Designing a minibinder against a PadR family regulator

A tyrosine projects from a short target helix, a few residues along from a proline and a valine, and the starting binder laid its second helix across this patch. The target was a PadR family transcriptional regulator from Methylobacteriaceae, possibly a single domain of it, and the binder had 94 residues in three helices.

Target sequence: MADGLFRFIYAPSMGKLKPVYLYRLRLLYAAPRYYAPQSINHYLEKRGLIRRTGRALPARRHEEYEITEAGRSAFDAALAAPD

Starting binder: HLSKKDKKKLVKKYKKESKKLKKESKKALKKAAKKNGASKRAIKFWNQVIDQAFDLADKAIAKFEKSDSDEALFQAEDNMEMVNNLYGAFVAAQ

Modelled complex:
């Protein structure tokens, strides 16, 4: 539901993940998703925050990704305290 | 493999679409933020997401313009998909 887009305050990151990567992590936090090859996924995968599940669509250009425990921890750490 | 002519057309198309879509995404964010009572902090965060996503897409288009590799084409296609989906998220939030 789009209502969640604005419900959480993200803490400014001092050399941590940029907002665009946090948004990708948020999407994968909710559910595994299929993506074509993308630099954003390569970046997160290289850091161990997401991984491929081994499932692919028939076209083989899209692979399923899921968030890792490290990715969940990184995302949770980026959520600001209520203040 | 694209011909030189077809590649030039596609690059021009992507550049034009990226520019238009970025503008539309900023407008869609404003509307969604107003409807949802979003804080200034939330608006700033999502503006940064837009800026960074379109920067990545524009860089992928520029790389595709300079390279004939299938990898560069796929990267440009994927980045255009990413920014379209981001725009769609703001529209859905309205």
């Amino acid at each position: 539901m789009a209502d969640g887009l604005f419900r959480f305050i993200y803490a400014p990151s001092m050399g941590k993940l940029k907002p665009v990567y946090l948004y990708r992590l948020r999407l994968l936090y909710a559910a595994p998703r299929y993506y074509a090859p993308q630099s954003i996924n390569h970046y997160l995968e290289k850091r161990g925050l997401i991984r491929r599940t081994g499932r692919a669509l028939p076209a083989r250009r899209h692979e399923e990704y899921e968030i890792t425990e490290a990715g969940r921890s990184a995302f949770d750490a980026a959520l600001a305290a209520p203040d | 493999h694209l011909s030189k002519k077809d590649k030039k057309k596609l690059v021009k198309k992507y550049k034009k679409e990226s520019k238009k879509l970025k503008k539309e995404s900023k407008k869609a964010l404003k509307k969604a933020a107003k409807k949802n009572g979003a804080s200034k902090r939330a608006i700033k965060f999502w503006n940064q997401v837009i800026d960074q996503a379109f920067d990545l897409a524009d860089k992928a288009i520029a790389k595709f313009e300079k390279s004939d590799s299938d990898e560069a084409l796929f990267q440009a296609e994927d980045n255009m998909e990413m920014v379209n989906n981001l725009y769609g998220a703001f529209v859905a939030a309205q």

Every structure and binding effect here was computed, not measured. Each candidate was made from the best design so far, the incumbent, and compared with it. All mutations were in the binder.

The first candidate combined p.Phe45Tyr and p.Phe90Tyr. Phe45, in helix 2, had rested on target Tyr10, Pro19 and Leu22, and Phe90, in helix 3, on Leu5. In their presence, predicted binding was diminished. Tyr45 touched target Ala11 and Pro19, Tyr90 moved to Phe6, and binder Trp46 lost its hydrogen bond to the target backbone. The added hydroxyls may have fitted these nonpolar contacts poorly, though neither was tested alone.

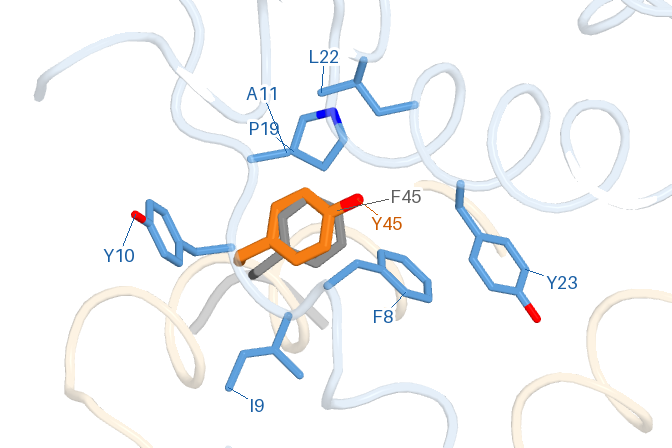
The p.Phe45Tyr site with target Tyr10, Ala11, Pro19 and Leu22, showing the old side chain in gray, the new in orange and target residues in blue. Dashes in these pictures mark polar contacts in a single prediction; the description keeps to bonds found in a majority of the models.

Next, p.Asn36Arg changed a helix 1 residue that lay against target Phe6. It was predicted to be affinity-neutral, and the incumbent stayed. Arginine still touched Phe6, apparently gaining nothing from its length or charge.

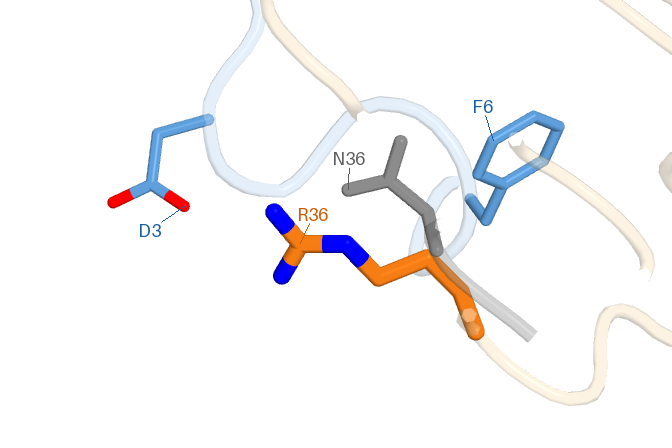
The p.Asn36Arg site with target Asp3 and Phe6.

The mutation p.Ala53Lys replaced a helix 2 alanine that only grazed target Val20. The modelled result was a probable impairment, and a large one. No reliable pose emerged; a long, charged chain plausibly could not fit beside the valine.

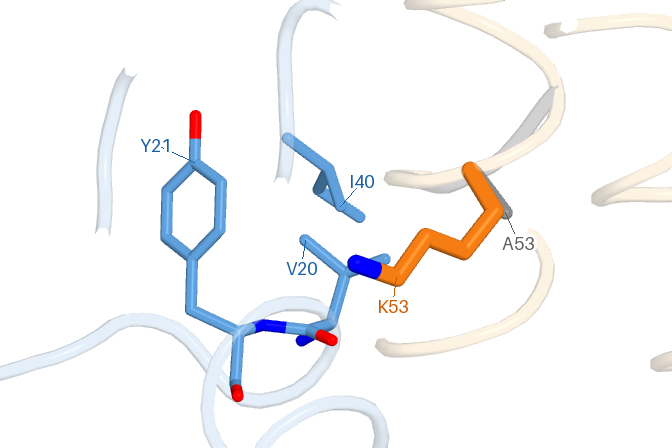
The p.Ala53Lys variant laid onto the earlier pose, with target Val20, Tyr21 and Ile40.

Binder Trp46, in helix 2, packed against target Leu5, Phe6 and Tyr23 and hydrogen-bonded to the Leu5 backbone. Following p.Trp46Val, the binder was predicted to bind much more weakly. Valine merely brushed Leu5 and was presumably too short to fill the indole's space.

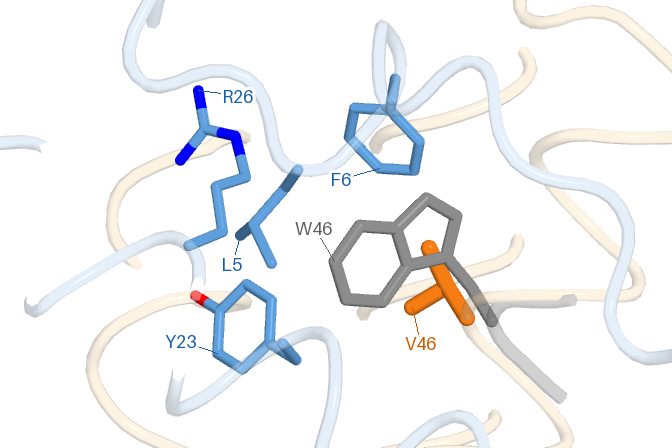
The p.Trp46Val site with target Leu5, Phe6, Tyr23 and Arg26.

With p.Trp46Leu in that same cluster, the model had the binder holding the target more loosely. Leucine retained target Leu5 and Phe6 but lost Tyr23 and the hydrogen bond. Its greater reach may explain why it cost less than valine.

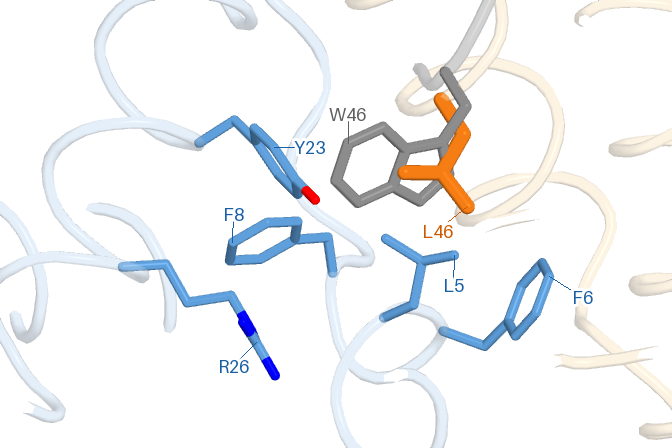
The p.Trp46Leu site with target Leu5, Phe6 and Tyr23.

In the presence of p.Trp46Arg, which exchanged the same indole for a guanidinium group, computed binding was greatly diminished. The complex could not be placed with confidence. A positive charge probably suited the nonpolar cluster badly.

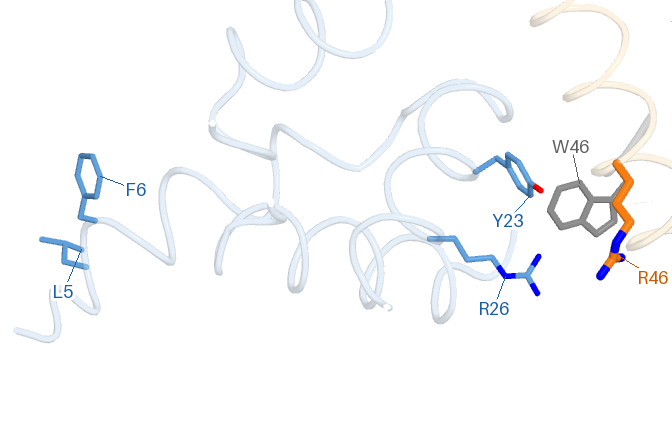
The p.Trp46Arg site with target Leu5, Phe6, Tyr23 and Arg26.

Another candidate paired p.Ala32Glu with p.Glu81Leu. Ala32, in helix 1, sat against target Phe6, while Glu81, in helix 3, had no steady partner on the target. The pair was predicted to be strongly affinity-reducing. No dependable pose remained. A carboxylate against Phe6 could be responsible, but so could the loss of Glu81.

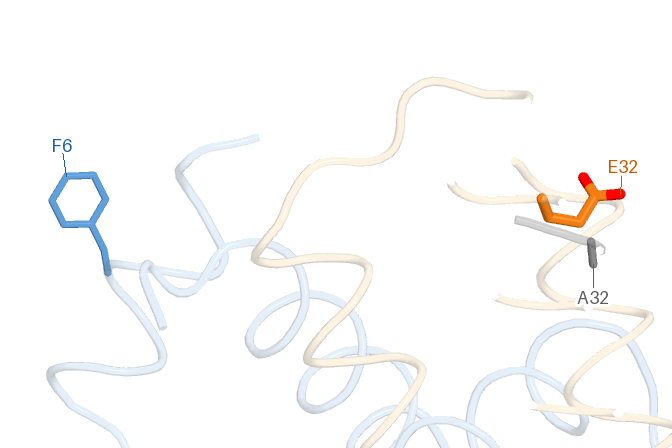
The p.Ala32Glu site with target Phe6.

The mutation p.Trp46Lys put a flexible amine where the tryptophan had met target Leu5, Phe6 and Tyr23. The prediction was a severe impairment. As with arginine, the binding mode was uncertain, suggesting that a long aliphatic stem could not offset a charged tip.

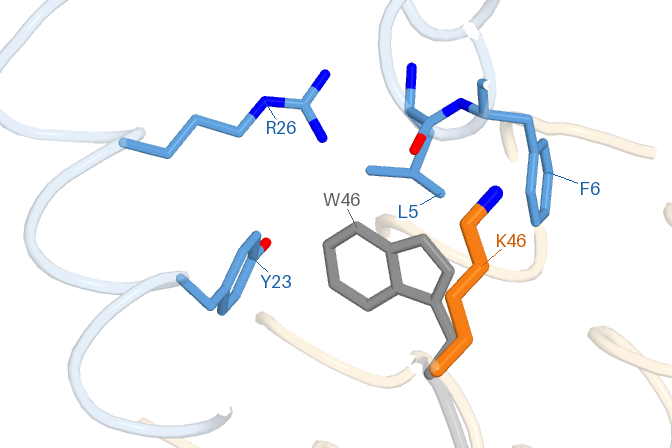
The p.Trp46Lys variant laid onto the earlier pose, with target Leu5, Phe6, Tyr23 and Arg26.

Then came p.Leu29Ile with p.Gln48His. Leu29, in helix 1, touched target Phe6, and Gln48, in helix 2, touched Pro19. Following these mutations, the binder was expected to bind more weakly. Both replacements kept their partners, but binder Ala33 lost target Phe6 and binder Phe90 lost Leu5. Either change of shape might have disturbed the packing.

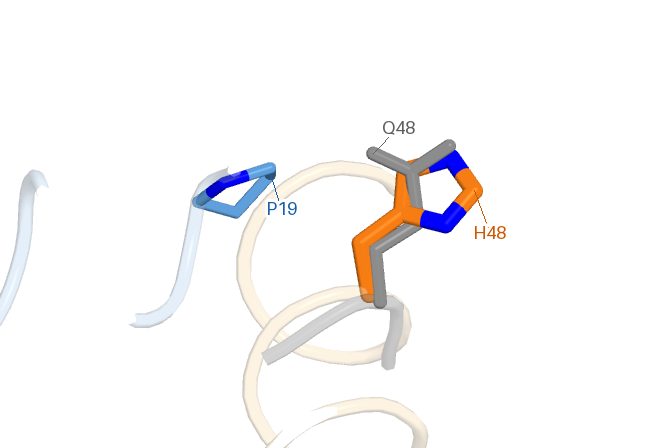
The p.Gln48His site with target Pro19.

The next pair was p.Asn36Ala and p.Phe74Asn. Asn36 had touched target Phe6, and Phe74, in helix 3, had leaned on Arg61. This candidate was predicted to bind more tightly and became the incumbent, carrying both forward. Ala36 still met Phe6, while Asn74 kept the Arg61 contact and added a hydrogen bond to it. An amide oxygen is a natural partner for arginine, although the alanine may also have contributed.

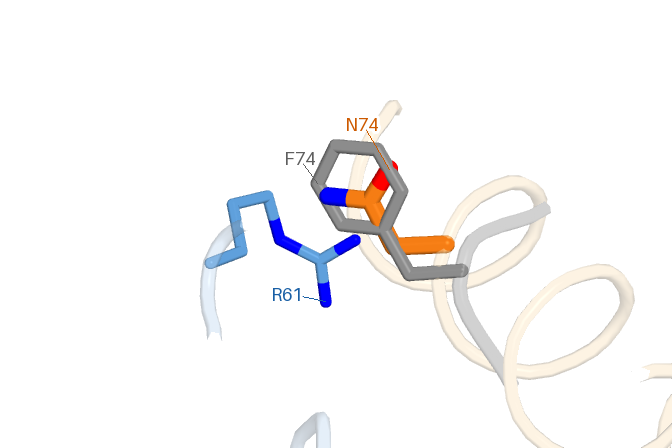
The p.Phe74Asn site with target Arg61.

In the new incumbent, helix 3 residue Asp78 packed against target Ala36 and Pro37, made a backbone hydrogen bond with Gln38 and formed a salt bridge with Arg61. In the presence of p.Asp78Met, modelled binding fell sharply. Methionine kept only target Ala36, and binder Trp46 lost its hydrogen bond. Removing the charge pair was the likely cause.

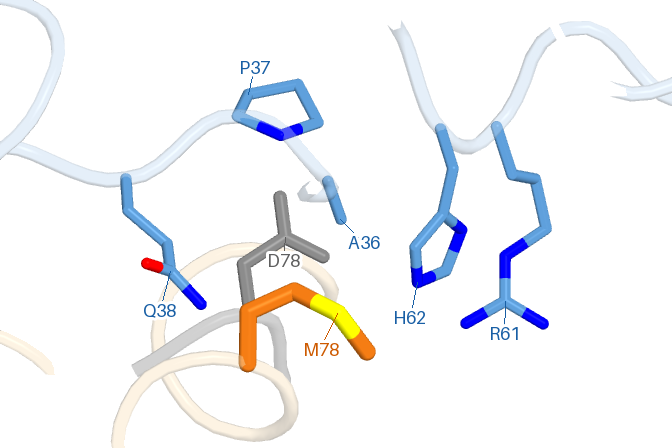
The p.Asp78Met site with target Ala36, Pro37, Gln38 and Arg61.

The mutation p.Trp46Glu brought an acid to the position contacting target Leu5, Phe6 and Tyr23. It was computed to be strongly affinity-reducing. Glutamate only skimmed Leu5 and Arg26, and binder Ala36 and Phe45 lost target Phe6 and Tyr10, respectively. The nearby arginine apparently could not compensate for the missing ring.

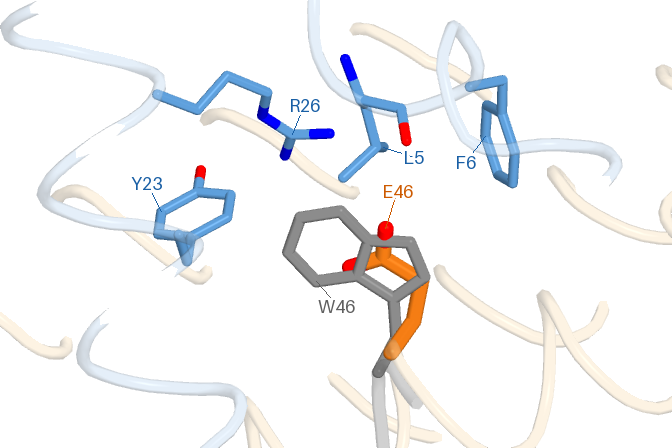
The p.Trp46Glu site with target Leu5, Phe6, Tyr23 and Arg26.

Next, p.Tyr14Trp accompanied p.Trp46Phe. Tyr14, in helix 1, made no steady target contact, while Trp46 held its usual partners. The prediction was a probable improvement, and both mutations passed into a new incumbent. Phe46 packed against target Leu5, Phe6 and Tyr23 without the hydrogen bond, and binder Ala93 picked up Leu5. An aromatic ring thus seemed to matter more than that bond. Trp14 stayed off the target, but an indirect contribution could not be excluded.

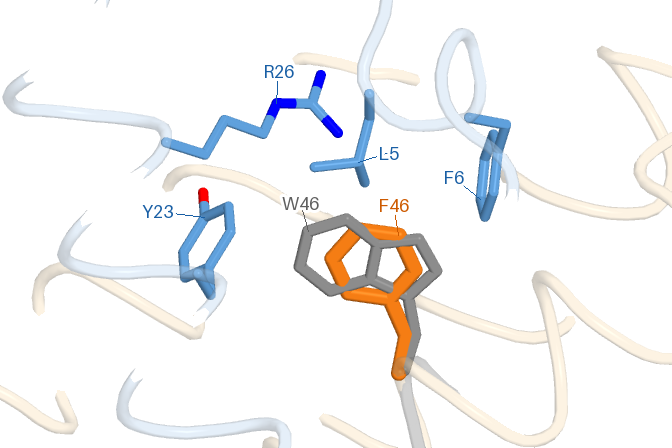
The p.Trp46Phe site with target Leu5, Phe6, Tyr23 and Arg26.

Binder Leu29 still lay against target Phe6. Following p.Leu29Arg, binding was predicted to be far weaker. Arginine found no lasting partner, and binder Arg41 lost target Ile9. The leucine had probably supplied nonpolar packing that a charged chain could not.

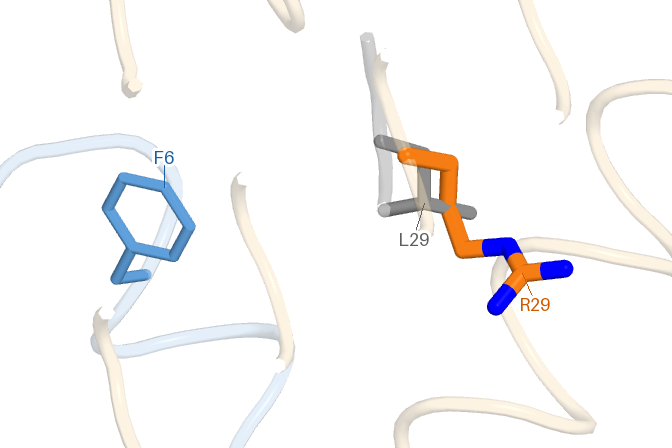
The p.Leu29Arg site with target Phe6.

A further candidate combined p.Phe45Trp and p.Leu56Lys in helix 2, where Phe45 touched target Tyr10, Pro19 and Leu22, and Leu56 touched Ile40. It was modelled as binding far more loosely. No trustworthy pose was found. Either extra bulk near Pro19 or a charge beside Ile40 might have been to blame.

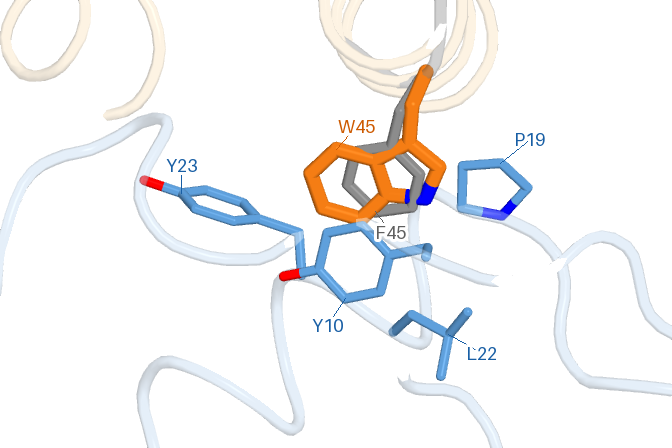
The p.Phe45Trp variant laid onto the earlier pose, with target Tyr10, Pro19, Leu22 and Tyr23.

Helix 3 residue Asn85 had no steady contact with the target. In the presence of p.Asn85Asp, predicted binding was enhanced, and this became the incumbent. Asp85 made no steady contact either, but binder Asn79 gained hydrogen bonds to target Ser39, including its backbone, and binder Leu56 shifted from Ile40 to Ser39. The effect seemed indirect, and the contacts did not reveal how the aspartate caused it.

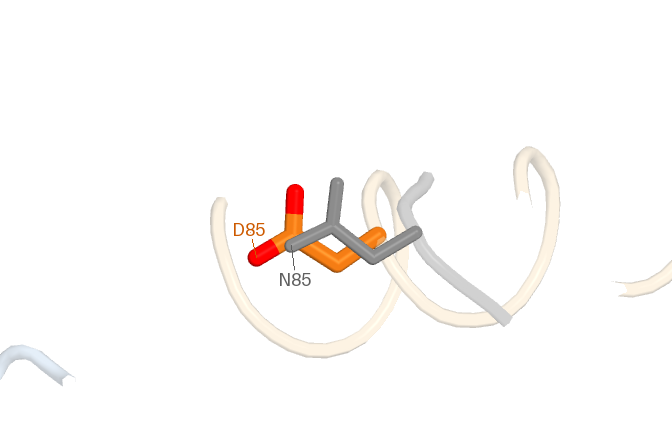
The p.Asn85Asp site, with no target residue near enough to be drawn.

The pair p.Phe90Tyr and p.Ala93Pro changed the end of helix 3, where neither residue now touched the target consistently. It was predicted to be strongly affinity-reducing. Tyr90 reached target Leu5, Pro93 had no steady partner, and contacts appeared elsewhere with target Tyr10, Ala11 and Pro37. These gains did not explain the decline. Proline may have disturbed the helix, though the tyrosine had also featured in an earlier weaker candidate.

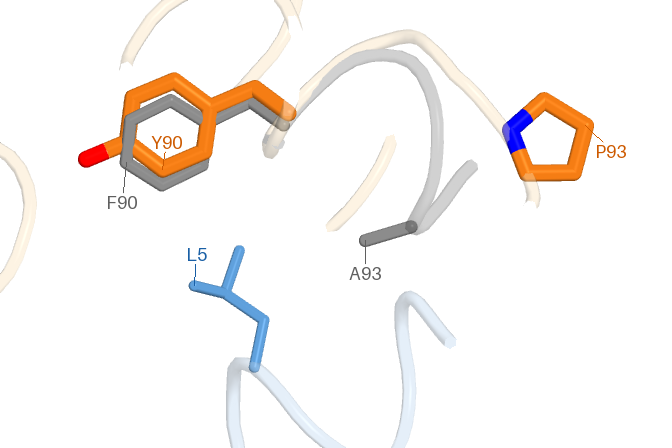
The p.Phe90Tyr and p.Ala93Pro sites with target Leu5.

Binder Phe45 now rested on target Pro19 and Leu22. For p.Phe45Met, the model indicated a probable impairment. Methionine touched Tyr10 and Pro19 but lost Leu22, while binder Asp78 gained target Pro37. A flexible chain presumably covered this patch less well than a rigid phenyl ring.

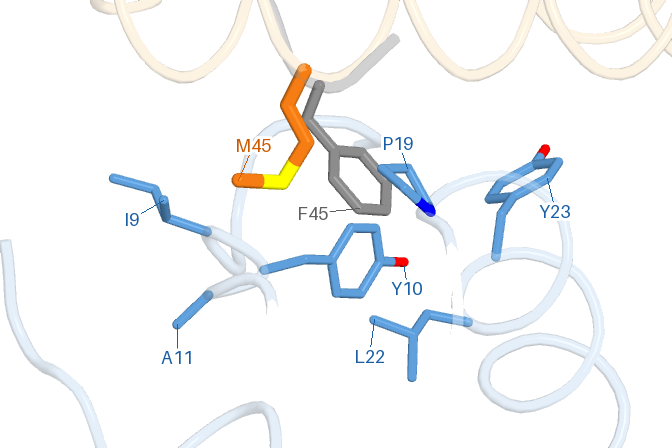
The p.Phe45Met site with target Tyr10, Pro19 and Leu22.

The best design overall carried p.Tyr14Trp, p.Asn36Ala, p.Trp46Phe, p.Phe74Asn and p.Asn85Asp. It was predicted to bind far better than the starting binder, with a confidently modelled interface.

Final binder: HLSKKDKKKLVKKWKKESKKLKKESKKALKKAAKKAGASKRAIKFFNQVIDQAFDLADKAIAKFEKSDSDEALNQAEDNMEMVNDLYGAFVAAQ

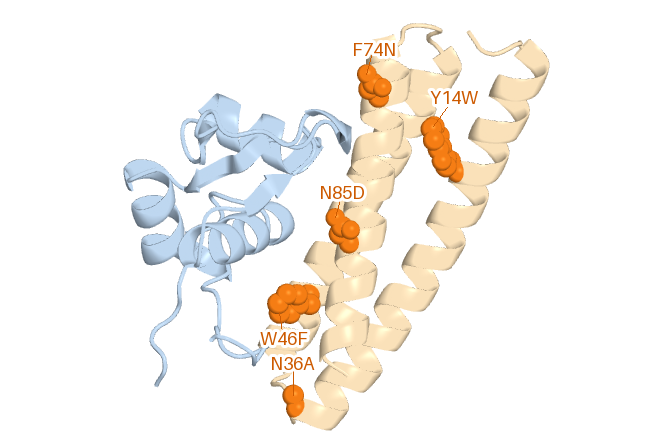
The whole final complex, with the target in pale blue, the binder in pale orange and side chains that differ from the start as orange spheres.

The predictions favored a largely nonpolar helix 2 face over the target's Pro19 to Tyr23 stretch. Binder Phe45 covered Pro19 and Leu22, and Phe46 met Tyr23, with Val49 and helix 3 residue Leu86 completing the patch. Gln48 lay on Pro19, and Gln52 hydrogen-bonded to the Val20 backbone. Position 45 did best as phenylalanine, 46 as an aromatic, and 53 as alanine.

On helix 3, the predictions favored polar partners: Asp78 paired with target Arg61, Asn74 beside that arginine, and Asp85 outside direct contact. The final model also had Asn79 bonded to target Ser39, Glu81 to His62, and Met82 packed against Gln38 and Ile40. The changes to avoid, by these predictions, were charges at binder positions 29, 46 and 53, smaller aliphatic residues at 46, and loss of the acid at 78.